# Substitutions in an antibody Fv against a Georgenia glutaredoxin

Target, glutaredoxin from Georgenia: MTTRITIVTTPVCHFQEEVRQTLDALARDYPLEVREVALDSREGHALVNAHRPAMMPLVLVDDVYLSEGPLARRSLEGLLLARHEAVPAGR

Starting Fv: VH: QVQLVESGPALVKPTQTLTLTCSFSGFSLSTSGYFASWIRQPPGKALEWLALIFSGDRKDYSSSLKTRLTISKDTSKSQVVLTMTNMDPVDTATYYCARHDLSTAFGFPGFELWGRGTLVTVSS VL: QPVLTQPPSASGTPGQRVTISCSGSSSDLEGLFLSWYQQVPGTAPKLLIYGRDLRPSGVPDRFSGSKSATSASLAISGLQSEDEADYYCAAADFSDSLDLVFGGGTKLTVL

Co-folded model of the target and the binder:
């Protein structure tokens, strides 16, 4: 099961590259699909209005809020590990 | 209308092995994503996590009780089973089974479904 | 594995807002998944809050949660007599060695 990550970005955000690097690293070990949404798009405005982050970037997992600003790798990795362990062993 | 029902002995003597069964209805253990857990509560005291099993068969145990616990599942019987060795009167508690459904796409972990619990008294 | 500390009791009158805290002993809560449970005496626990501030279907929006790096809080607004119960926070770490822990519980009395 592929986990869908949405990251809402701005042109001037200090945490954005670190968050991308974290997502890229986790995508090597887990089935992730990452899409970026610019804040200045219609969808970006809708997401920010819905979640009201105080910092950027805004990160969603399967359309549910995960983080704003810096992303703790441990929190996303823990969620991905739990989902990995939920897949039946193919018995 | 998913349900969990715990079953097992109401009375156990010190040093005996406790076996508890959690029976699922309305939910497939063979095709669903989930984790299931046993949690106990001594009378008048806090909840204490014991063990957890994922649908992928990974098992995790409370570090303080790990040597006494075994969790398993039998998907054909829709059951999750806990075995706890060397019972002692301090193990007197209500034992609950609980589940988190991981087959939905969004969920963050949390036990959204609990059994009614079963009281196990450990007494000579 | 963190130790989760809750006040042993809390109280309020109908209509008031009450908060119940949950703090880690020496560990950062940042990477952990928090959840809150209500237990009416003689019944099984019921999930109130998980994730950031998610409520299962059937849980009123007067229940809300928050989390910081070192603590979490459950807030109950518009307090009602049926809110009298025990409340537990729980934390889960699914990374290396899964360990799930419950707080000691808070008995809420509605005066």
């Amino acid at each position: 099961m592929t986990t869908r990550i949405t990251i809402v970005t701005t042109p001037v955000c200090h945490f954005q590259e670190e968050v991308r690097q974290t997502l890229d690293a986790l995508a090597r070990d887990y089935p992730l699909e990452v899409r970026e949404v610019a804040l200045d798009s219609r969808e970006g405005h809708a997401l920010v209005n819905a979640h009201r982050p105080a910092m950027m970037p805004l990160v969603l997992v399967d359309d549910v809020y995960l983080s704003e600003g810096p992303l703790a790798r441990r929190s996303l990795e823990g969620l991905l590990l739990a989902r990995h362990e939920a897949v039946p062993a193919g018995r | 209308q998913v349900q969990l029902v715990e079953s097992g002995p109401a009375l156990v003597k010190p040093t005996q092995t406790l076996t508890l069964t959690c029976s699922f209805s309305g939910f497939s253990l063979s095709t669903s994503g989930y984790f299931a857990s046993w949690i106990r509560q001594p009378p008048g005291k806090a909840l204490e996590w014991l063990a957890l099993i994922f649908s992928g068969d990974r098992k995790d145990y409370s570090s303080s009780l790990k040597t006494r616990l075994t969790i398993s599942k039998d998907t054909s019987k829709s059951q999750v089973v806990l075995t706890m060795t060397n019972m002692d009167p301090v193990d007197t508690a209500t034992y609950y089974c609980a589940r988190h459904d991981l087959s939905t796409a969004f969920g963050f972990p949390g036990f959204e479904l609990w059994g009614r619990g079963t009281l196990v008294t450990v007494s000579s | 594995q963190p130790v989760l500390t809750q006040p042993p009791s809390a109280s309020g009158t109908p209509g008031q807002r009450v908060t119940i805290s949950c703090s880690g002993s020496s560990s950062d809560l940042e990477g952990l998944f928090l959840s809150w449970y209500q237990q009416v005496p003689g019944t099984a626990p019921k999930l109130l809050i998980y994730g950031r501030d998610l409520r299962p279907s059937g849980v009123p929006d007067r229940f809300s949660g928050s989390k910081s790096a070192t603590s979490a809080s459950l807030a109950i607004s518009g307090l009602q007599s049926e809110d009298e119960a025990d409340y537990y926070c729980a934390a889960a770490d699914f990374s290396d060695s899964l360990d799930l822990v419950f707080g000691g519980g808070t008995k809420l009395t509605v005066l």

Residues are numbered sequentially along each chain, not by an antibody scheme. The starting Fv covered a largely helical stretch of the target, Arg74 to Ala86, and the neighbouring strand residues Val64, Tyr65, Leu66 and Glu68. CDR-H2 sat at target Glu85 and Ala86, CDR-H3 reached the hydrophobic target residues Val64, Leu66 and Leu79, and CDR-L3 met target Arg74.

All structures and binding outcomes here were computed, and none was measured.

## 1. Heavy F54Y

Heavy F54Y was predicted to be harmful for binding. In CDR-H2, Phe54 had rested against target Ala82 and Glu85. Tyrosine adds only a hydroxyl, which may have been hard to accommodate there, but the variant could not be placed reliably on the target. The starting Fv remained the parent sequence.

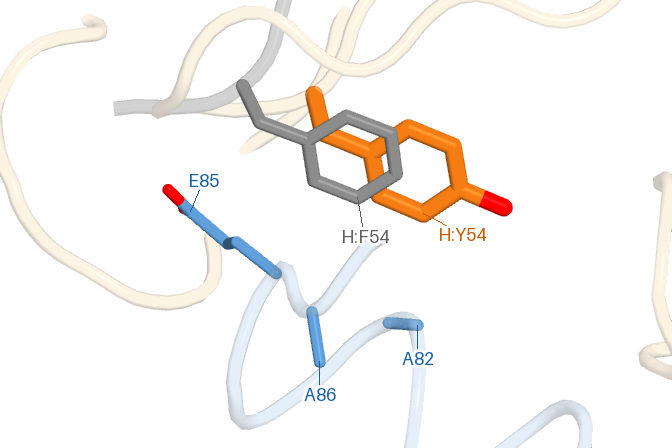
Heavy F54Y, with the old side chain gray, the new one orange, and target Ala82, Glu85 and Ala86 blue. Only one of the repeated predictions is pictured each time, with dashes for its possible hydrogen bonds; the discussion ignores those that don't recur across predictions.

## 2. Heavy G56K, heavy R58K, light L54F

Relative to the parent sequence, heavy G56K and R58K with light L54F seemed to disfavor complex formation in the model. Heavy Gly56 had made a backbone-to-backbone hydrogen bond with target Glu85, heavy Arg58 had leaned on that same residue, and light Leu54 had grazed target Val64. Replacing glycine may have strained the bonded backbone, but the new pose was uncertain and no substitution was isolated.

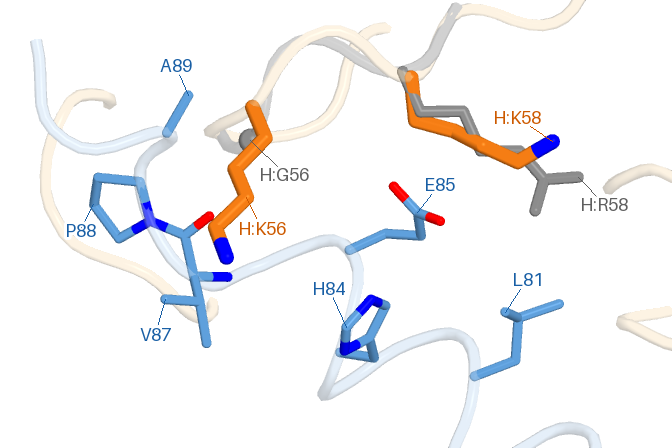
Heavy G56K and R58K overlaid on the earlier pose, near target Leu81, His84 and Glu85.

## 3. Heavy F54N

The heavy F54N variant was expected to bind more weakly than the parent sequence. No dependable pose emerged. A small polar amide presumably could not replace the ring's nonpolar contact with target Ala82 and Glu85.

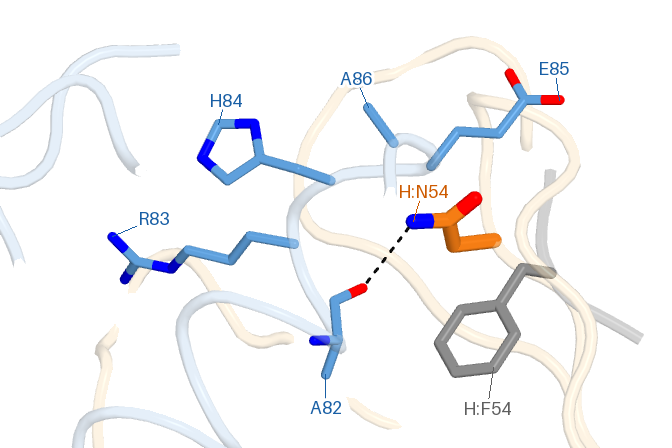
Heavy F54N beside target Ala82 through Ala86.

## 4. Heavy F54L

In the heavy F54L variant, the binder's predicted hold on the target was weaker, and its placement was unresolved. Leucine is hydrophobic but branched. Taken with tyrosine and asparagine, this suggested that the surface at target Ala82 and Glu85 preferred a flat, unsubstituted ring.

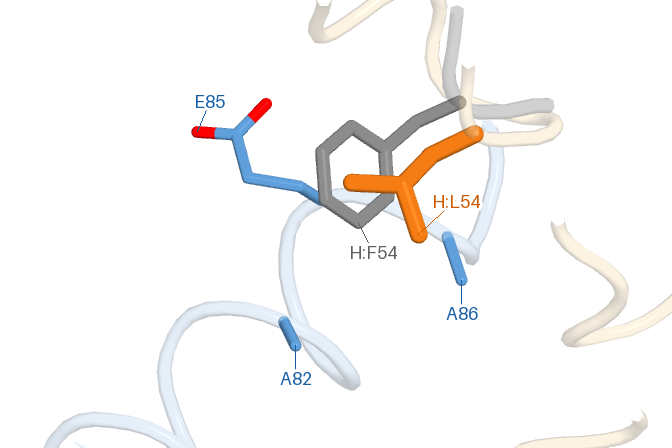
Heavy F54L with target Ala82, Glu85 and Ala86.

## 5. Heavy F54L, heavy F106S, light L32F

With heavy F54L and F106S plus light L32F, the modelled binder underperformed the parent sequence. Besides the heavy Phe54 contacts, heavy Phe106 had lain against target Val64, and light Leu32 had brushed target Arg74. The new contacts could not be established. Heavy F54L had been unfavorable alone, so the other two substitutions could not be judged.

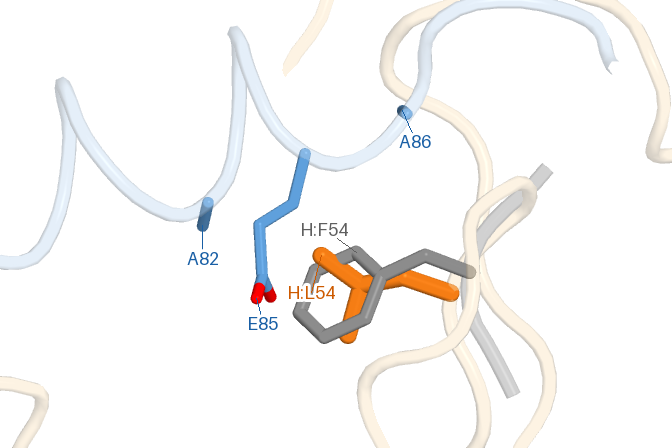
Heavy F54L in the combined variant, with target Ala82, Glu85 and Ala86.

## 6. Light S95L

Per the model, light S95L probably enhanced recognition of the target. In CDR-L3, Ser95 had only skimmed target Arg74, Gly78 and Leu81, whereas leucine settled against all three and Glu77. A helical glycine leaves a shallow hollow, which the larger side chain plausibly filled. The gain came despite the loss of a salt bridge between light Arg52 and target Glu68. This variant became the parent sequence.

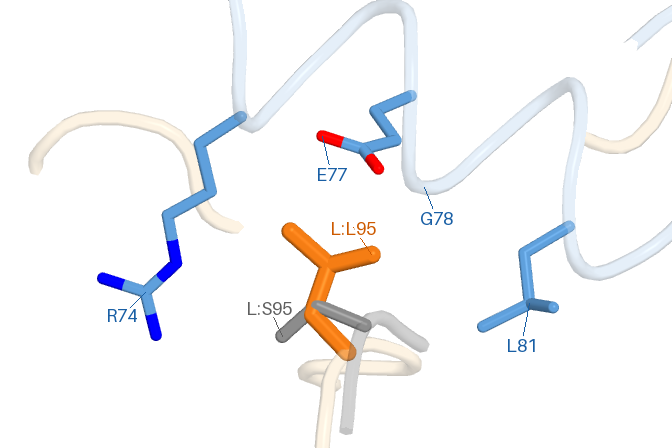
Light S95L with target Arg74, Glu77, Gly78 and Leu81.

## 7. Heavy L102D, light E30Q, light R52F

Heavy L102D with light E30Q and R52F was predicted to be very harmful for binding. Heavy Leu102 had covered target Ala82 and Ala86, light Arg52 had lain against target Tyr65, and light Glu30 had just reached target Arg74. Putting a carboxylate against two alanines would likely be costly, though with combined substitutions and no trustworthy pose the cause stayed open.

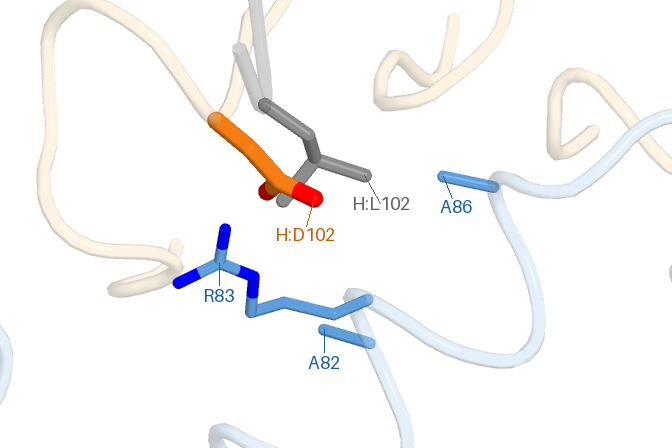
Heavy L102D overlaid on the earlier pose, with target Ala82, Arg83 and Ala86.

## 8. Light E30G

Compared with the parent sequence, light E30G appeared to disfavor the modelled complex, leaving its geometry uncertain. The marginal contact between light Glu30 and target Arg74 hardly explained this. Lost charge attraction or a more flexible CDR-L1 might have contributed.

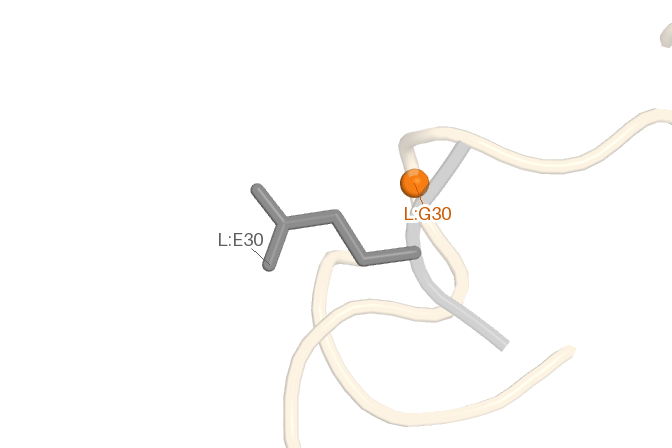
Light E30G, with no target residue near enough to be drawn.

## 9. Heavy F106G, heavy G107A, light L54E

The variant with heavy F106G and G107A plus light L54E was expected to bind more strongly than the parent sequence. Heavy Phe106 had by now only grazed target Val64, and its glycine replacement lightly touched target Arg83. Heavy Gly107 had skimmed target Leu79 and Arg83, while Ala107 sat firmly against Leu79. Light Glu54 kept leucine's contact with target Val64.

Trading an underused ring for a well-placed methyl group may have helped, but no substitution was tested alone. All three were carried forward.

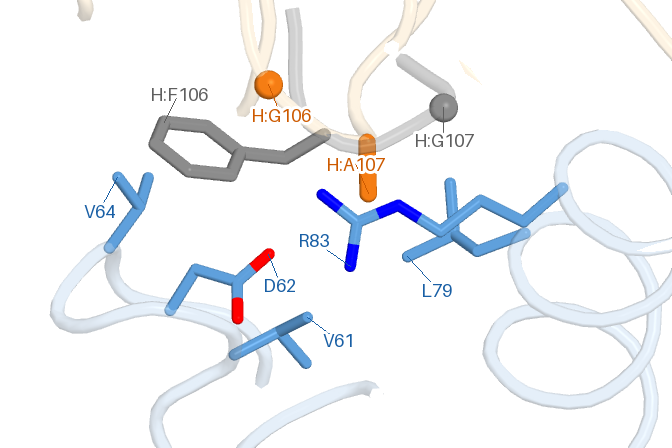
Heavy G107A and F106G with target Val61, Asp62, Val64, Leu79 and Arg83.

## 10. Light L98D

In the light L98D variant, the computed hold on the target was far weaker. Light Leu98 had made no consistent target contact, and the variant had no reliable pose, so contacts offered no explanation. The leucine may have supported the shape of CDR-L3.

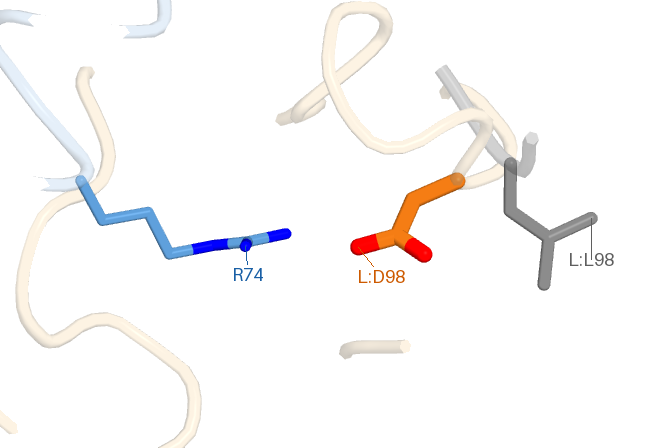
Light L98D overlaid on the earlier pose, with target Arg74.

## 11. Heavy S32A, heavy G33Q, light L95I

With heavy S32A and G33Q plus light L95I, the binder fell far short of the parent sequence in prediction. Both CDR-H1 residues had brushed target Ala86, and heavy Gly33 also target Met1. Light Leu95 had nestled against target Arg74, Glu77 and Gly78. The variant's placement was unclear; either isoleucine's branching or glutamine's bulk could have spoiled the fit.

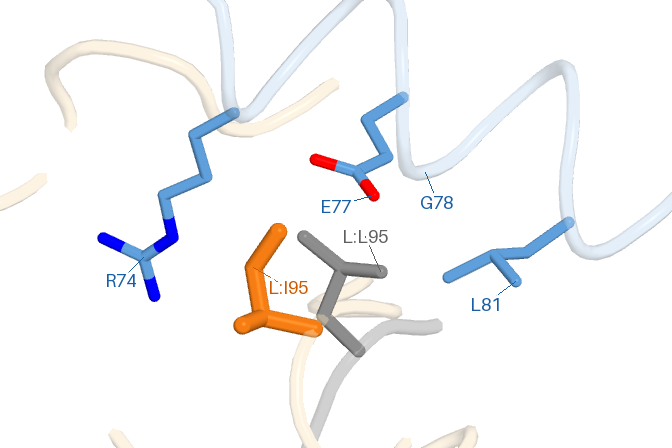
Light L95I with target Arg74, Glu77, Gly78 and Leu81.

## 12. Heavy A105P

Per the model, heavy A105P probably improved recognition of the target. Heavy Ala105 had no persistent contact in the parent sequence. Proline lay against target Met1 and Asp62, and the backbone of heavy Gly106 gained a hydrogen bond to that aspartate. The ring likely added contact surface while holding CDR-H3 in a suitable shape. This variant became the parent sequence.

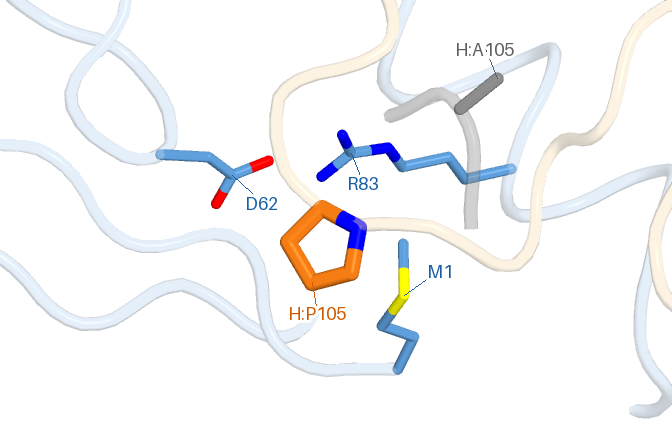
Heavy A105P, with the old binder overlaid on the new pose, beside target Met1, Asp62 and Arg83.

## 13. Heavy S32Y

For predicted binding, heavy S32Y was very harmful. Serine had lightly touched target Ala86, while tyrosine found no stable partner, and heavy Pro105 lost its contact with target Met1. The bulky ring may have disturbed CDR-H3 indirectly.

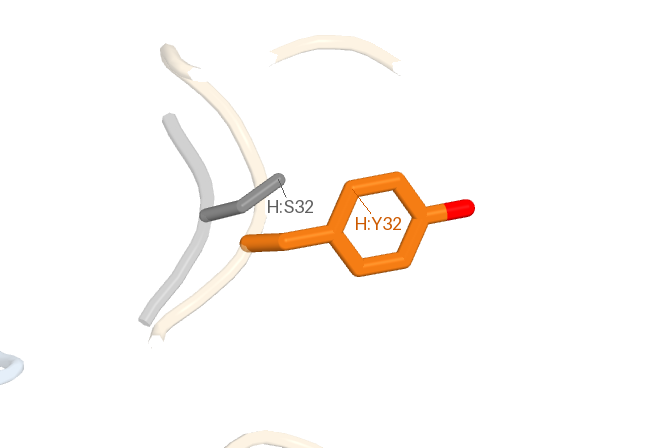
Heavy S32Y, with no target residue close enough to show.

## 14. Light G31D, light D53N, light D96G

Relative to the parent sequence, light G31D, D53N and D96G seemed to strongly disfavor complex formation in the model. Light Asp31, like the glycine, made a backbone hydrogen bond with target Ser75, and it added contact with target Arg74. Light residue 53 had no lasting contact either way. Light D96G removed a salt bridge to target Arg74, a plausible cause that was not isolated.

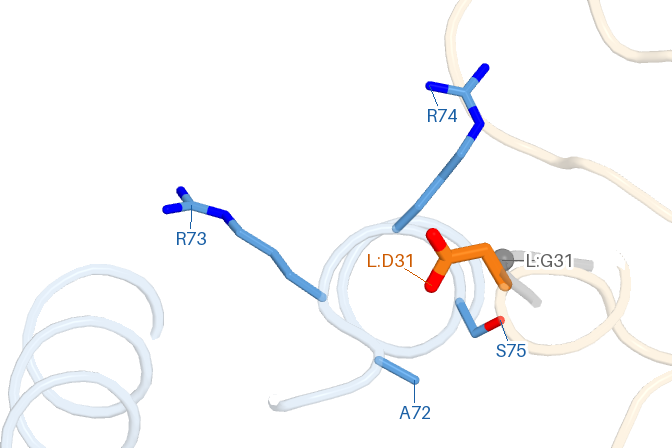
Light G31D with target Ala72, Arg73, Arg74 and Ser75.

## 15. Light R52K

The light R52K variant was expected to bind far more weakly than the parent sequence. Lysine kept the CDR-L2 contact with target Tyr65 and hydrogen-bonded to the backbone of target His51. Heavy Leu102 gained contact with target Leu79, and heavy Ala107 a backbone hydrogen bond to target Arg83.

However, heavy Ser55 lost its hydrogen bond and packing with target Ala86, and heavy Gly56 its bond with target Glu85. The new contacts apparently did not compensate for loosening CDR-H2.

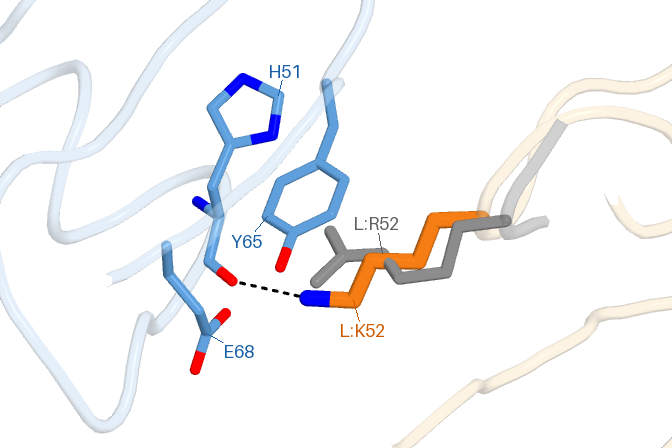
Light R52K with target His51, Tyr65 and Glu68.

## 16. Heavy R58N, heavy S103F, heavy F108M

With heavy R58N, S103F and F108M, the modelled hold on the target was much weaker. Heavy Phe108 had spanned target Val61, Val64, Leu66 and Leu79, of which methionine kept only Val64. Heavy Asn58 scarcely reached target Glu85. Heavy Phe103 engaged target Met1, Arg83 and Val87, where serine had only grazed Met1.

The binder also shifted: heavy Ser55 and Leu102 lost packing with target Ala86, and heavy Pro105 with target Met1. Uncovering the hydrophobic patch may have mattered, but the effects were inseparable.

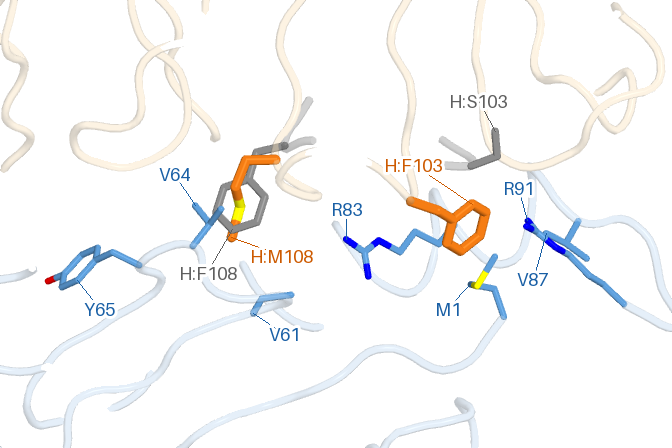
Heavy F108M and S103F with target Met1, Val61, Val64, Arg83 and Val87.

## 17. Light F33T

With light F33T, the binder was predicted to underperform the parent sequence by a wide margin. Light Phe33 had covered target Ser75 and Leu79, while threonine made only a backbone hydrogen bond to Ser75. Heavy Pro105, Gly106 and Phe108 lost their respective contacts with target Met1, Asp62 and Val61, although heavy Leu102 gained a backbone hydrogen bond to target Arg83. The ring probably helped seat CDR-H3 as well as covering the helix.

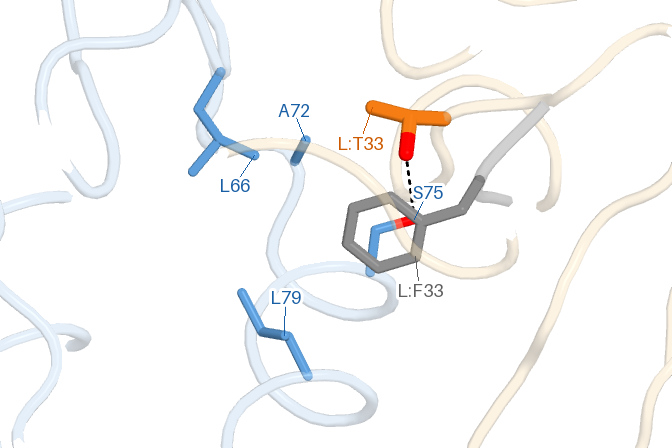
Light F33T with target Leu66, Ala72, Ser75 and Leu79.

## Final design and what the predictions favored

The best design was variant 12, carrying heavy A105P, F106G and G107A with light L54E and S95L. It was predicted to bind far better than the starting Fv, with a confidently modelled interface.

Final Fv: VH: QVQLVESGPALVKPTQTLTLTCSFSGFSLSTSGYFASWIRQPPGKALEWLALIFSGDRKDYSSSLKTRLTISKDTSKSQVVLTMTNMDPVDTATYYCARHDLSTPGAFPGFELWGRGTLVTVSS VL: QPVLTQPPSASGTPGQRVTISCSGSSSDLEGLFLSWYQQVPGTAPKLLIYGRDERPSGVPDRFSGSKSATSASLAISGLQSEDEADYYCAAADFLDSLDLVFGGGTKLTVL

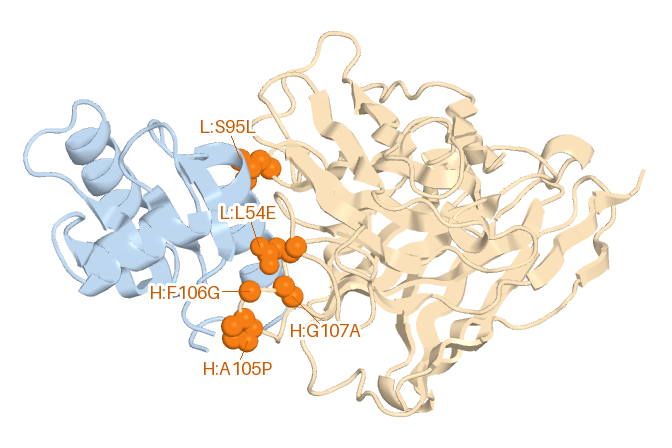
The final complex, with the target pale blue, the binder pale orange, and side chains that differ from the start as orange spheres.

The predictions favored hydrophobic side chains over the target's helix and adjoining strands. Heavy Phe108 covered target Val61, Val64, Leu66 and Leu79, and light Phe33 covered target Ser75 and Leu79. Heavy Phe54, heavy Leu102, light Phe94 and light Leu95 lay over the small target residues Gly78, Ala82 and Ala86.

Around this core, the favored design paired light Asp93 and Asp96 with target Arg74 and kept light Arg52 on target Tyr65. Small residues supplied hydrogen bonds: heavy Ser55 and Gly56 to the target backbone at Ala86 and Glu85, and light Gly31 to target Ser75. A compact Pro-Gly-Ala at heavy 105 to 107 suited the surface near target Asp62.

The predictions argued against replacing heavy Phe54, shrinking light Phe33 or Glu30, adding bulk at heavy 32, or placing an acid at light 98. Even the conservative light R52K was strongly disfavored, so new contacts had to be weighed against losses elsewhere in the interface.